# Fitting a nanobody to a mixed polar and hydrophobic site on UPF0237 protein A2008_03890

The chemical problem at this site on the bacterial UPF0237 protein A2008_03890 is that leucine and phenylalanine side chains lie among lysines, acids and asparagines. A binder has to cover hydrophobic surface without stranding the polar groups beside it. The binder here is a 120-residue nanobody, and its structures and all binding effects are computed rather than measured.

Target sequence: MDGQDRVVVCVIGVNRVGIVSKVSTVVSELNASILDISQTLIGDLFSMIMIIDVAKSNLEFKFLREKLETAGNEMGVKAIVLHENTFRYMHRV

Starting nanobody: DVQLVESGGGLVQPGGSLRLSCAASGDTSSINRMGWYRQAPGKQRELVATIFRKGVTVYADSVKGRFTISRDNAKNTVYLQMNSLRPEDTAVYYCNAYATSESRGGQNYWGQGTLVTVSS

Backbone model:
């Protein structure tokens, strides 16, 4: 009934050019949509939270997570990917 | 509607190779991704590989480095090159397409399946 598929992507690591672009590109390539994004710098530490709608990807969560985690690794940062069910009461950002 | 016709299955020895093909017809412009699932006796159907409209590929861990999915857009056809085959790869392989339209939303389409048997 509440069939929305939302995923939270948390990215943290030493800031470098292209982190947001790389993650956003992978999201687009997986046929997913960015619903909201918040990012900040604390010194040279980059932090980002991205909410994405993955309904049109129609891909099991584990594969979507692996793609996004790999994108983080390629940029030298950690991407933590959580399904909406883990953050149901926090899905409004 | 989308129709899927697959081919290329068969019997092969361990270490061998096969190439599966799946041709799509009908409303092919609505397809978001195409790929392959497989089902072995007594197991649930599992993703093998899929390719999205923009070209990104996704593989199951069990086949990474051995299988390659590719697409010929002119023929609306996807291929699965299966190398270094193992007995554990024995299954019925199904072509799959996920397509969306305004009138139907998202739908999965399936081929009839092609048997791949890896046995010495």

Numbering runs sequentially along each chain, with no antibody scheme. Each candidate is compared with the parent sequence, meaning the best design so far.

## Candidate 1: V to F at position 58

Introduce V to F at position 58 and what you get is a large decline in predicted binding. The nanobody's V58, in CDR2, rests against target L59 and F63, whereas the phenylalanine variant has no reliable bound pose. Both side chains are hydrophobic, so the ring may simply be too bulky. Valine stays.

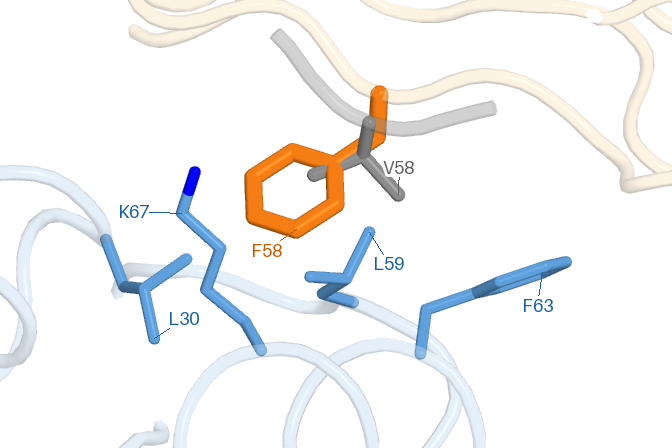
V to F at position 58 near target L30, L59, F63 and K67, with the old side chain gray, the new one orange and target residues blue. These views use one predicted model apiece and draw its polar contacts as dashes; the text counts only contacts that most of the models share.

## Candidate 2: V to K at position 56, N to G at position 108

Following V to K at position 56 and N to G at position 108, the complex shows severely impaired binding in the prediction. In the parent, CDR2's V56 touches target E29 and CDR3's N108 hydrogen-bonds to target N58. The variant cannot be placed with confidence. Lysine adds charge at a nonpolar contact and glycine removes an amide, but the effects cannot be separated. Both edits are dropped.

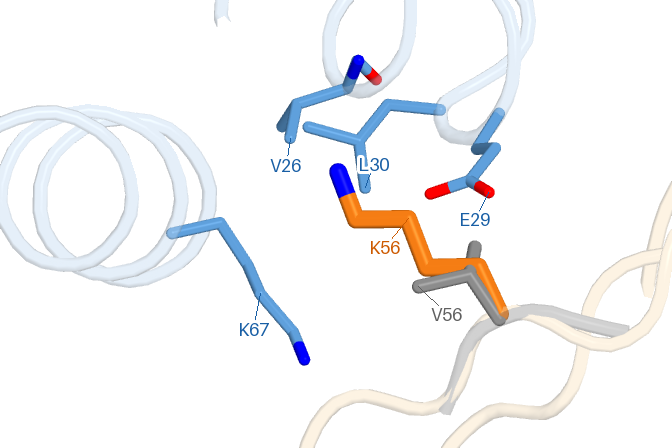
V to K at position 56, laid onto the parent's pose, with target V26, E29, L30 and K67.

## Candidate 3: Y to N at position 98

With Y to N at position 98 in place, predicted binding falls. The CDR3 tyrosine lies against target K56 and N58, while asparagine reaches only N58. Nanobody R33 and N108 also lose hydrogen bonds to N58, which suggests that a ring at position 98 helps organize this polar region. The parent is unchanged.

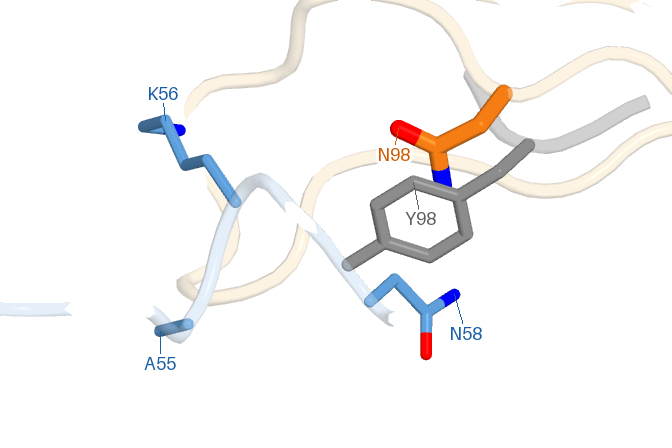
Y to N at position 98 beside target A55, K56 and N58.

## Candidate 4: V to L at position 58

Introduce V to L at position 58 and modelled binding drops steeply. Valine's fit against target L59 and F63 gives way to a complex with no dependable arrangement. Leucine is just one carbon larger, but it branches farther from the backbone. Together with the phenylalanine result, this implies a tight limit on size or shape, and valine is retained.

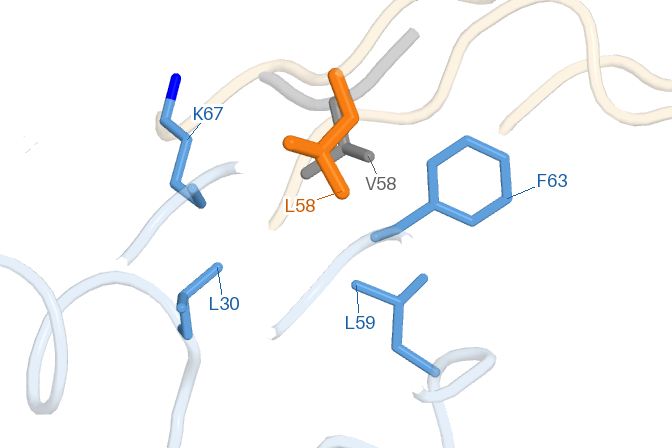
V to L at position 58 with target L30, L59, F63 and K67.

## Candidate 5: R to K at position 33

Following R to K at position 33, the complex shows improved predicted binding. The CDR1 arginine hydrogen-bonds to the backbone of target S57 and N58 and to the N58 side chain. Lysine keeps the bonds and packing with N58 but gives up S57, and nanobody N108 loses its bond to N58.

These losses do not explain a gain, though the compact ammonium group may fit more easily than a broad guanidinium. K33 enters the parent sequence.

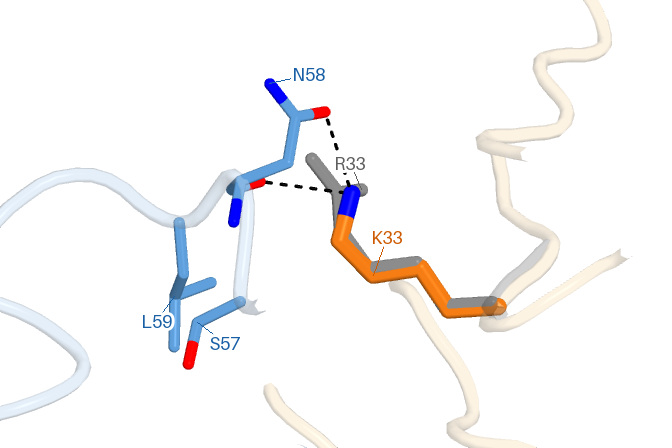
R to K at position 33 next to target S57, N58 and L59.

## Candidate 6: T to R at position 57

With T to R at position 57 in place, computed binding stays about level. This CDR2 residue hydrogen-bonds to target K67 through its own backbone, which arginine does as well as threonine. That probably explains the tolerance. Nanobody V58 loses a contact it makes with K67 in the current parent, at little apparent cost. Threonine stays.

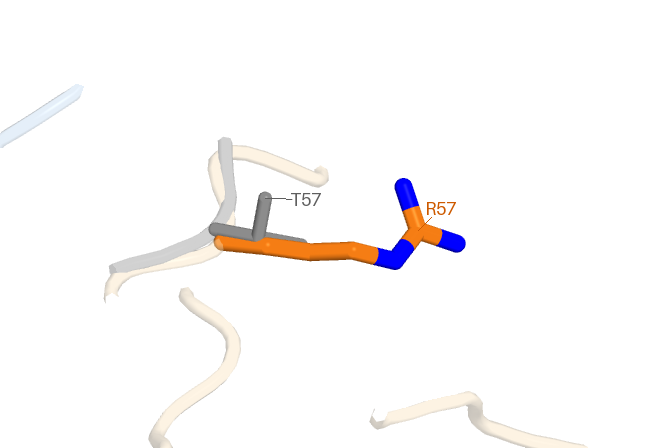
T to R at position 57, with no target residue close enough to be drawn.

## Candidate 7: F to Y at position 52, V to Y at position 58

Introduce F to Y at position 52 with V to Y at position 58 and what you get is far weaker predicted binding. The parent's F52, in CDR2, nestles against target L30, N31, S57 and L59, while its V58 meets L59, F63 and K67. No convincing pose remains with the tyrosines. Earlier enlargements at position 58 were damaging alone, so this pair says little about position 52. Neither edit is kept.

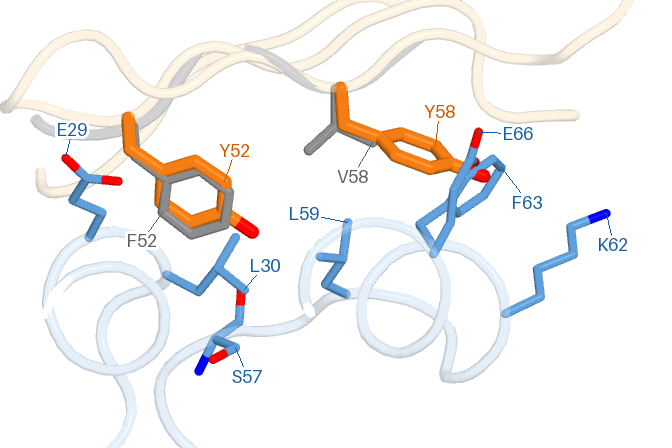
F to Y at position 52 and V to Y at position 58, laid onto the parent's pose, with target residues including L30, S57, L59 and F63.

## Candidate 8: V to L at position 56, Y to H at position 98

Following V to L at position 56 and Y to H at position 98, the modelled complex shows improved binding. Where valine touches only target E29, leucine also reaches L30 and K67. Glutamate and lysine have hydrocarbon stretches below their charged tips, so they can offer a leucine useful packing surface.

Histidine keeps a ring against target N58 but loses the contact with target K56. The wider reach of leucine is a plausible source of the gain, although neither edit is tested alone. Both are carried forward.

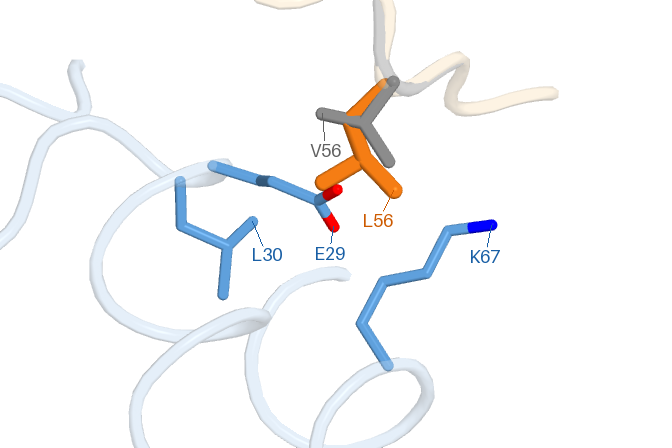
V to L at position 56 among target E29, L30 and K67.

## Candidate 9: F to Y at position 52, T to Y at position 100

With F to Y at position 52 and T to Y at position 100 in place, predicted binding falls sharply. The variant finds no trustworthy pose. In the parent, F52 sits against target L30, N31, S57 and L59, while T100 in CDR3 has no lasting target contact. Either the added hydroxyl at 52 or the bulk at 100 could be responsible, and both edits are discarded.

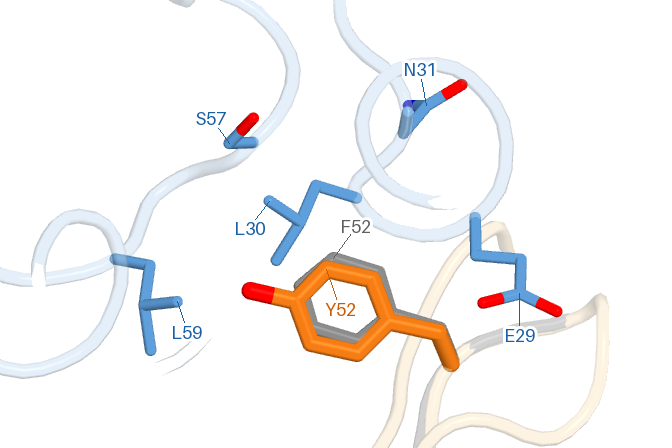
F to Y at position 52, laid onto the parent's pose, with target E29, L30, N31, S57 and L59.

## Candidate 10: F to Y at position 52, T to S at position 100

Introduce F to Y at position 52 with T to S at position 100 and the prediction is a large decline in binding. The contacts of nanobody F52 again give way to an uncertain pose, although the edit at 100 only removes a methyl group from a residue with no steady target partner. Suspicion falls on the recurring tyrosine, whose hydroxyl may lack room or a hydrogen-bond partner near the target's leucines. The parent stands.

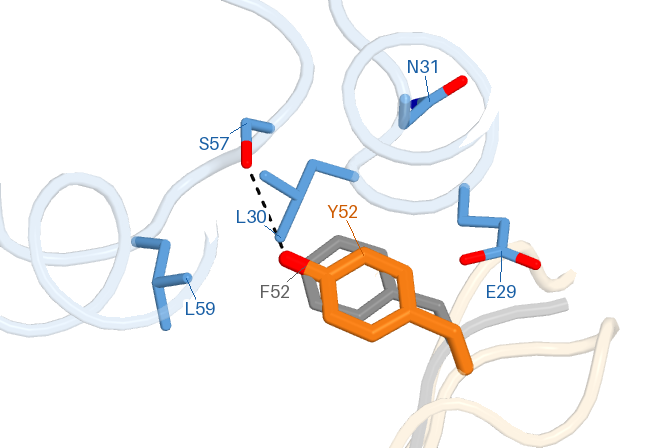
F to Y at position 52 beside target E29, L30, N31, S57 and L59.

## Candidate 11: Y to L at position 59

Following Y to L at position 59, the complex shows essentially unchanged predicted binding. Tyrosine and leucine at this CDR2 position both merely graze target F63, so there seems little to gain or lose. Tyrosine is retained.

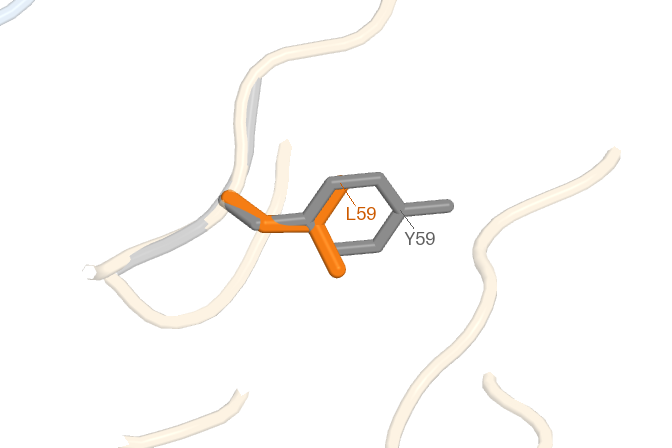
Y to L at position 59, with no target residue near enough to be shown.

## Candidate 12: F to I at position 52

With F to I at position 52 in place, computed binding falls a long way. Phenylalanine spans target L30, N31, S57 and L59, whereas isoleucine yields no credible bound structure. It is hydrophobic too, but its shorter, branched shape probably cannot stand in for a flat ring. The edit is dropped.

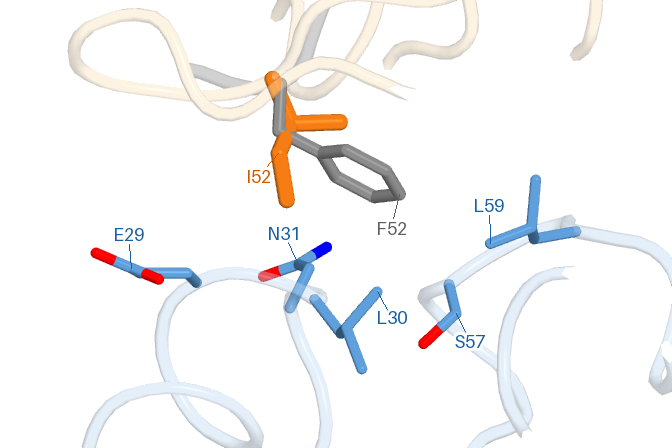
F to I at position 52, overlaid on the parent's pose, with target L30, N31, S57 and L59.

## Candidate 13: F to L at position 52

Introduce F to L at position 52 and what you get is much weaker predicted binding. This time there is a pose to inspect. Leucine still meets target L30, N31 and L59 but misses S57, and nanobody K54 no longer leans on target E29. The full ring appears to fill the space and support neighboring contacts, so F52 stays.

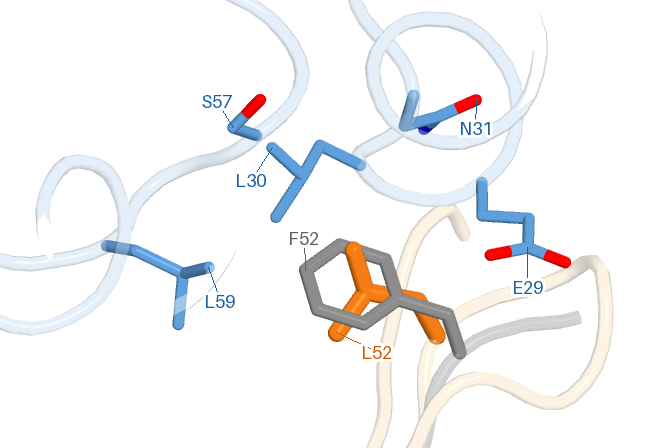
F to L at position 52 with target E29, L30, N31, S57 and L59.

## Candidate 14: L to S at position 56

Following L to S at position 56, the modelled complex shows greatly impaired binding. Leucine covers target E29, L30 and K67, while the serine variant has no well-defined pose. Serine is small and polar, so this single edit supports the idea that the spot needs hydrocarbon bulk despite the surrounding charges. Leucine is kept.

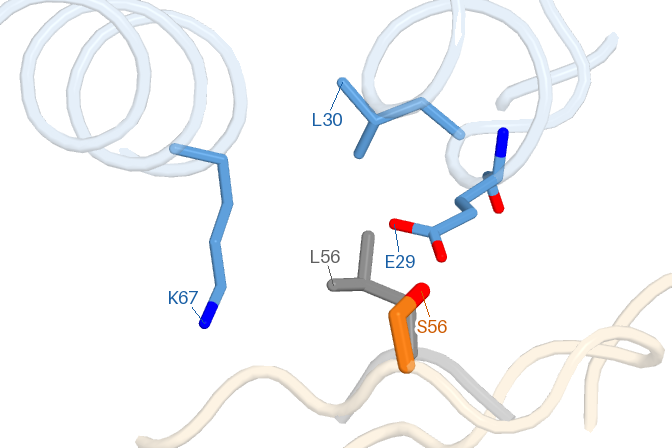
L to S at position 56, laid onto the parent's pose, with target E29, L30 and K67.

## Candidate 15: F to V at position 52

With F to V at position 52 in place, predicted binding falls steeply. The ring's packing against target L30, N31, S57 and L59 is replaced by no reliable placement at all. Valine is smaller than isoleucine or leucine and presumably leaves even more space unfilled. The parent is unchanged.

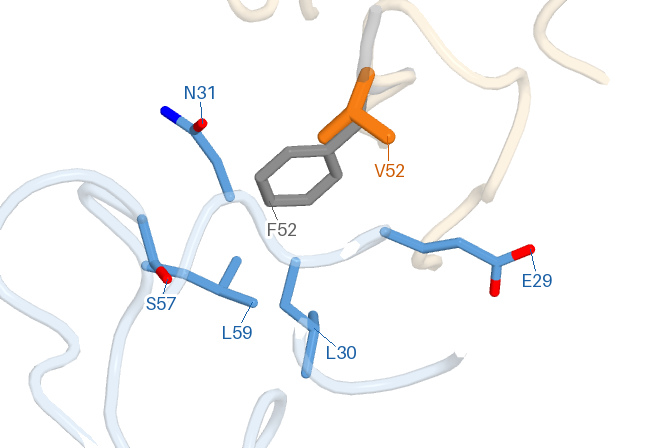
F to V at position 52, overlaid on the parent's pose, with target L30, N31, S57 and L59.

## Candidate 16: T to S at position 100

Introduce T to S at position 100 alone and what you get is an improvement in predicted binding. Neither side chain holds a steady target contact, but other CDR3 residues gain some. Nanobody H98 now touches target K56, and nanobody R104 forms salt bridges with target D5 and D53. Removing threonine's branch may let the loop settle differently.

Serine is adopted. Its benefit here also points to F to Y at position 52 as the cause of the decline in candidate 10.

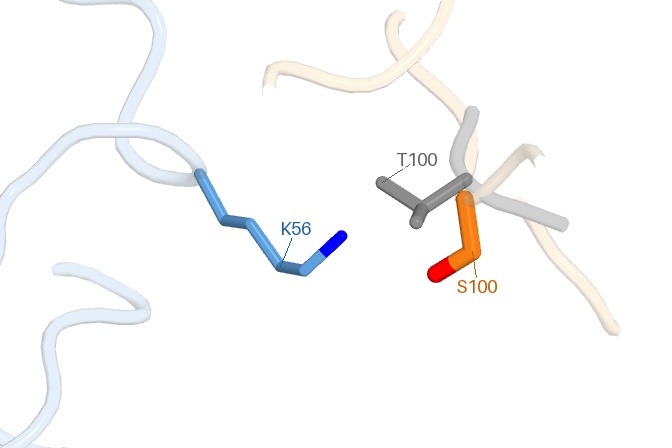
T to S at position 100 with target K56.

## The resulting design

Candidate 16 is the best design overall, with far better predicted binding than the start and a confidently modelled interface. It carries R to K at position 33, V to L at position 56, Y to H at position 98 and T to S at position 100.

Final nanobody: DVQLVESGGGLVQPGGSLRLSCAASGDTSSINKMGWYRQAPGKQRELVATIFRKGLTVYADSVKGRFTISRDNAKNTVYLQMNSLRPEDTAVYYCNAHASSESRGGQNYWGQGTLVTVSS

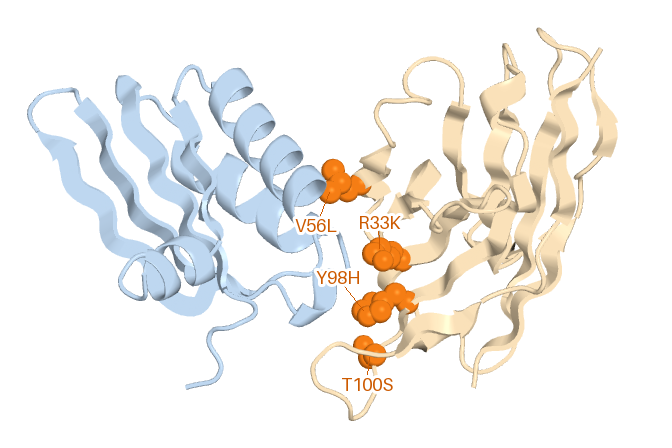
The whole final complex, with the target pale blue, the nanobody pale orange and the side chains that differ from the start as orange spheres.

## What this target wants from a binder

The predictions favor a closely fitted hydrophobic center in CDR2: phenylalanine at 52 against target L30, N31, S57 and L59, leucine at 56 across target E29, L30 and K67, and a compact valine at 58 against target L59 and F63.

Around that center, they favor lysine at 33 to hydrogen-bond with target N58 and a ring at 98 beside target K56 and N58. Serine at 100 appears to help indirectly, letting nanobody R104 reach target D5 and D53. Nanobody K54 bonds to target S28 and nanobody K64 pairs with target E66, though no edit tests either position. Positions 57 and 59 tolerate the replacements tried.

The predictions argue against aliphatic residues or tyrosine at 52, larger side chains at 58, serine and possibly lysine at 56, and asparagine at 98. At the center of this interface, matching size and shape appears to matter as much as matching hydrophobicity.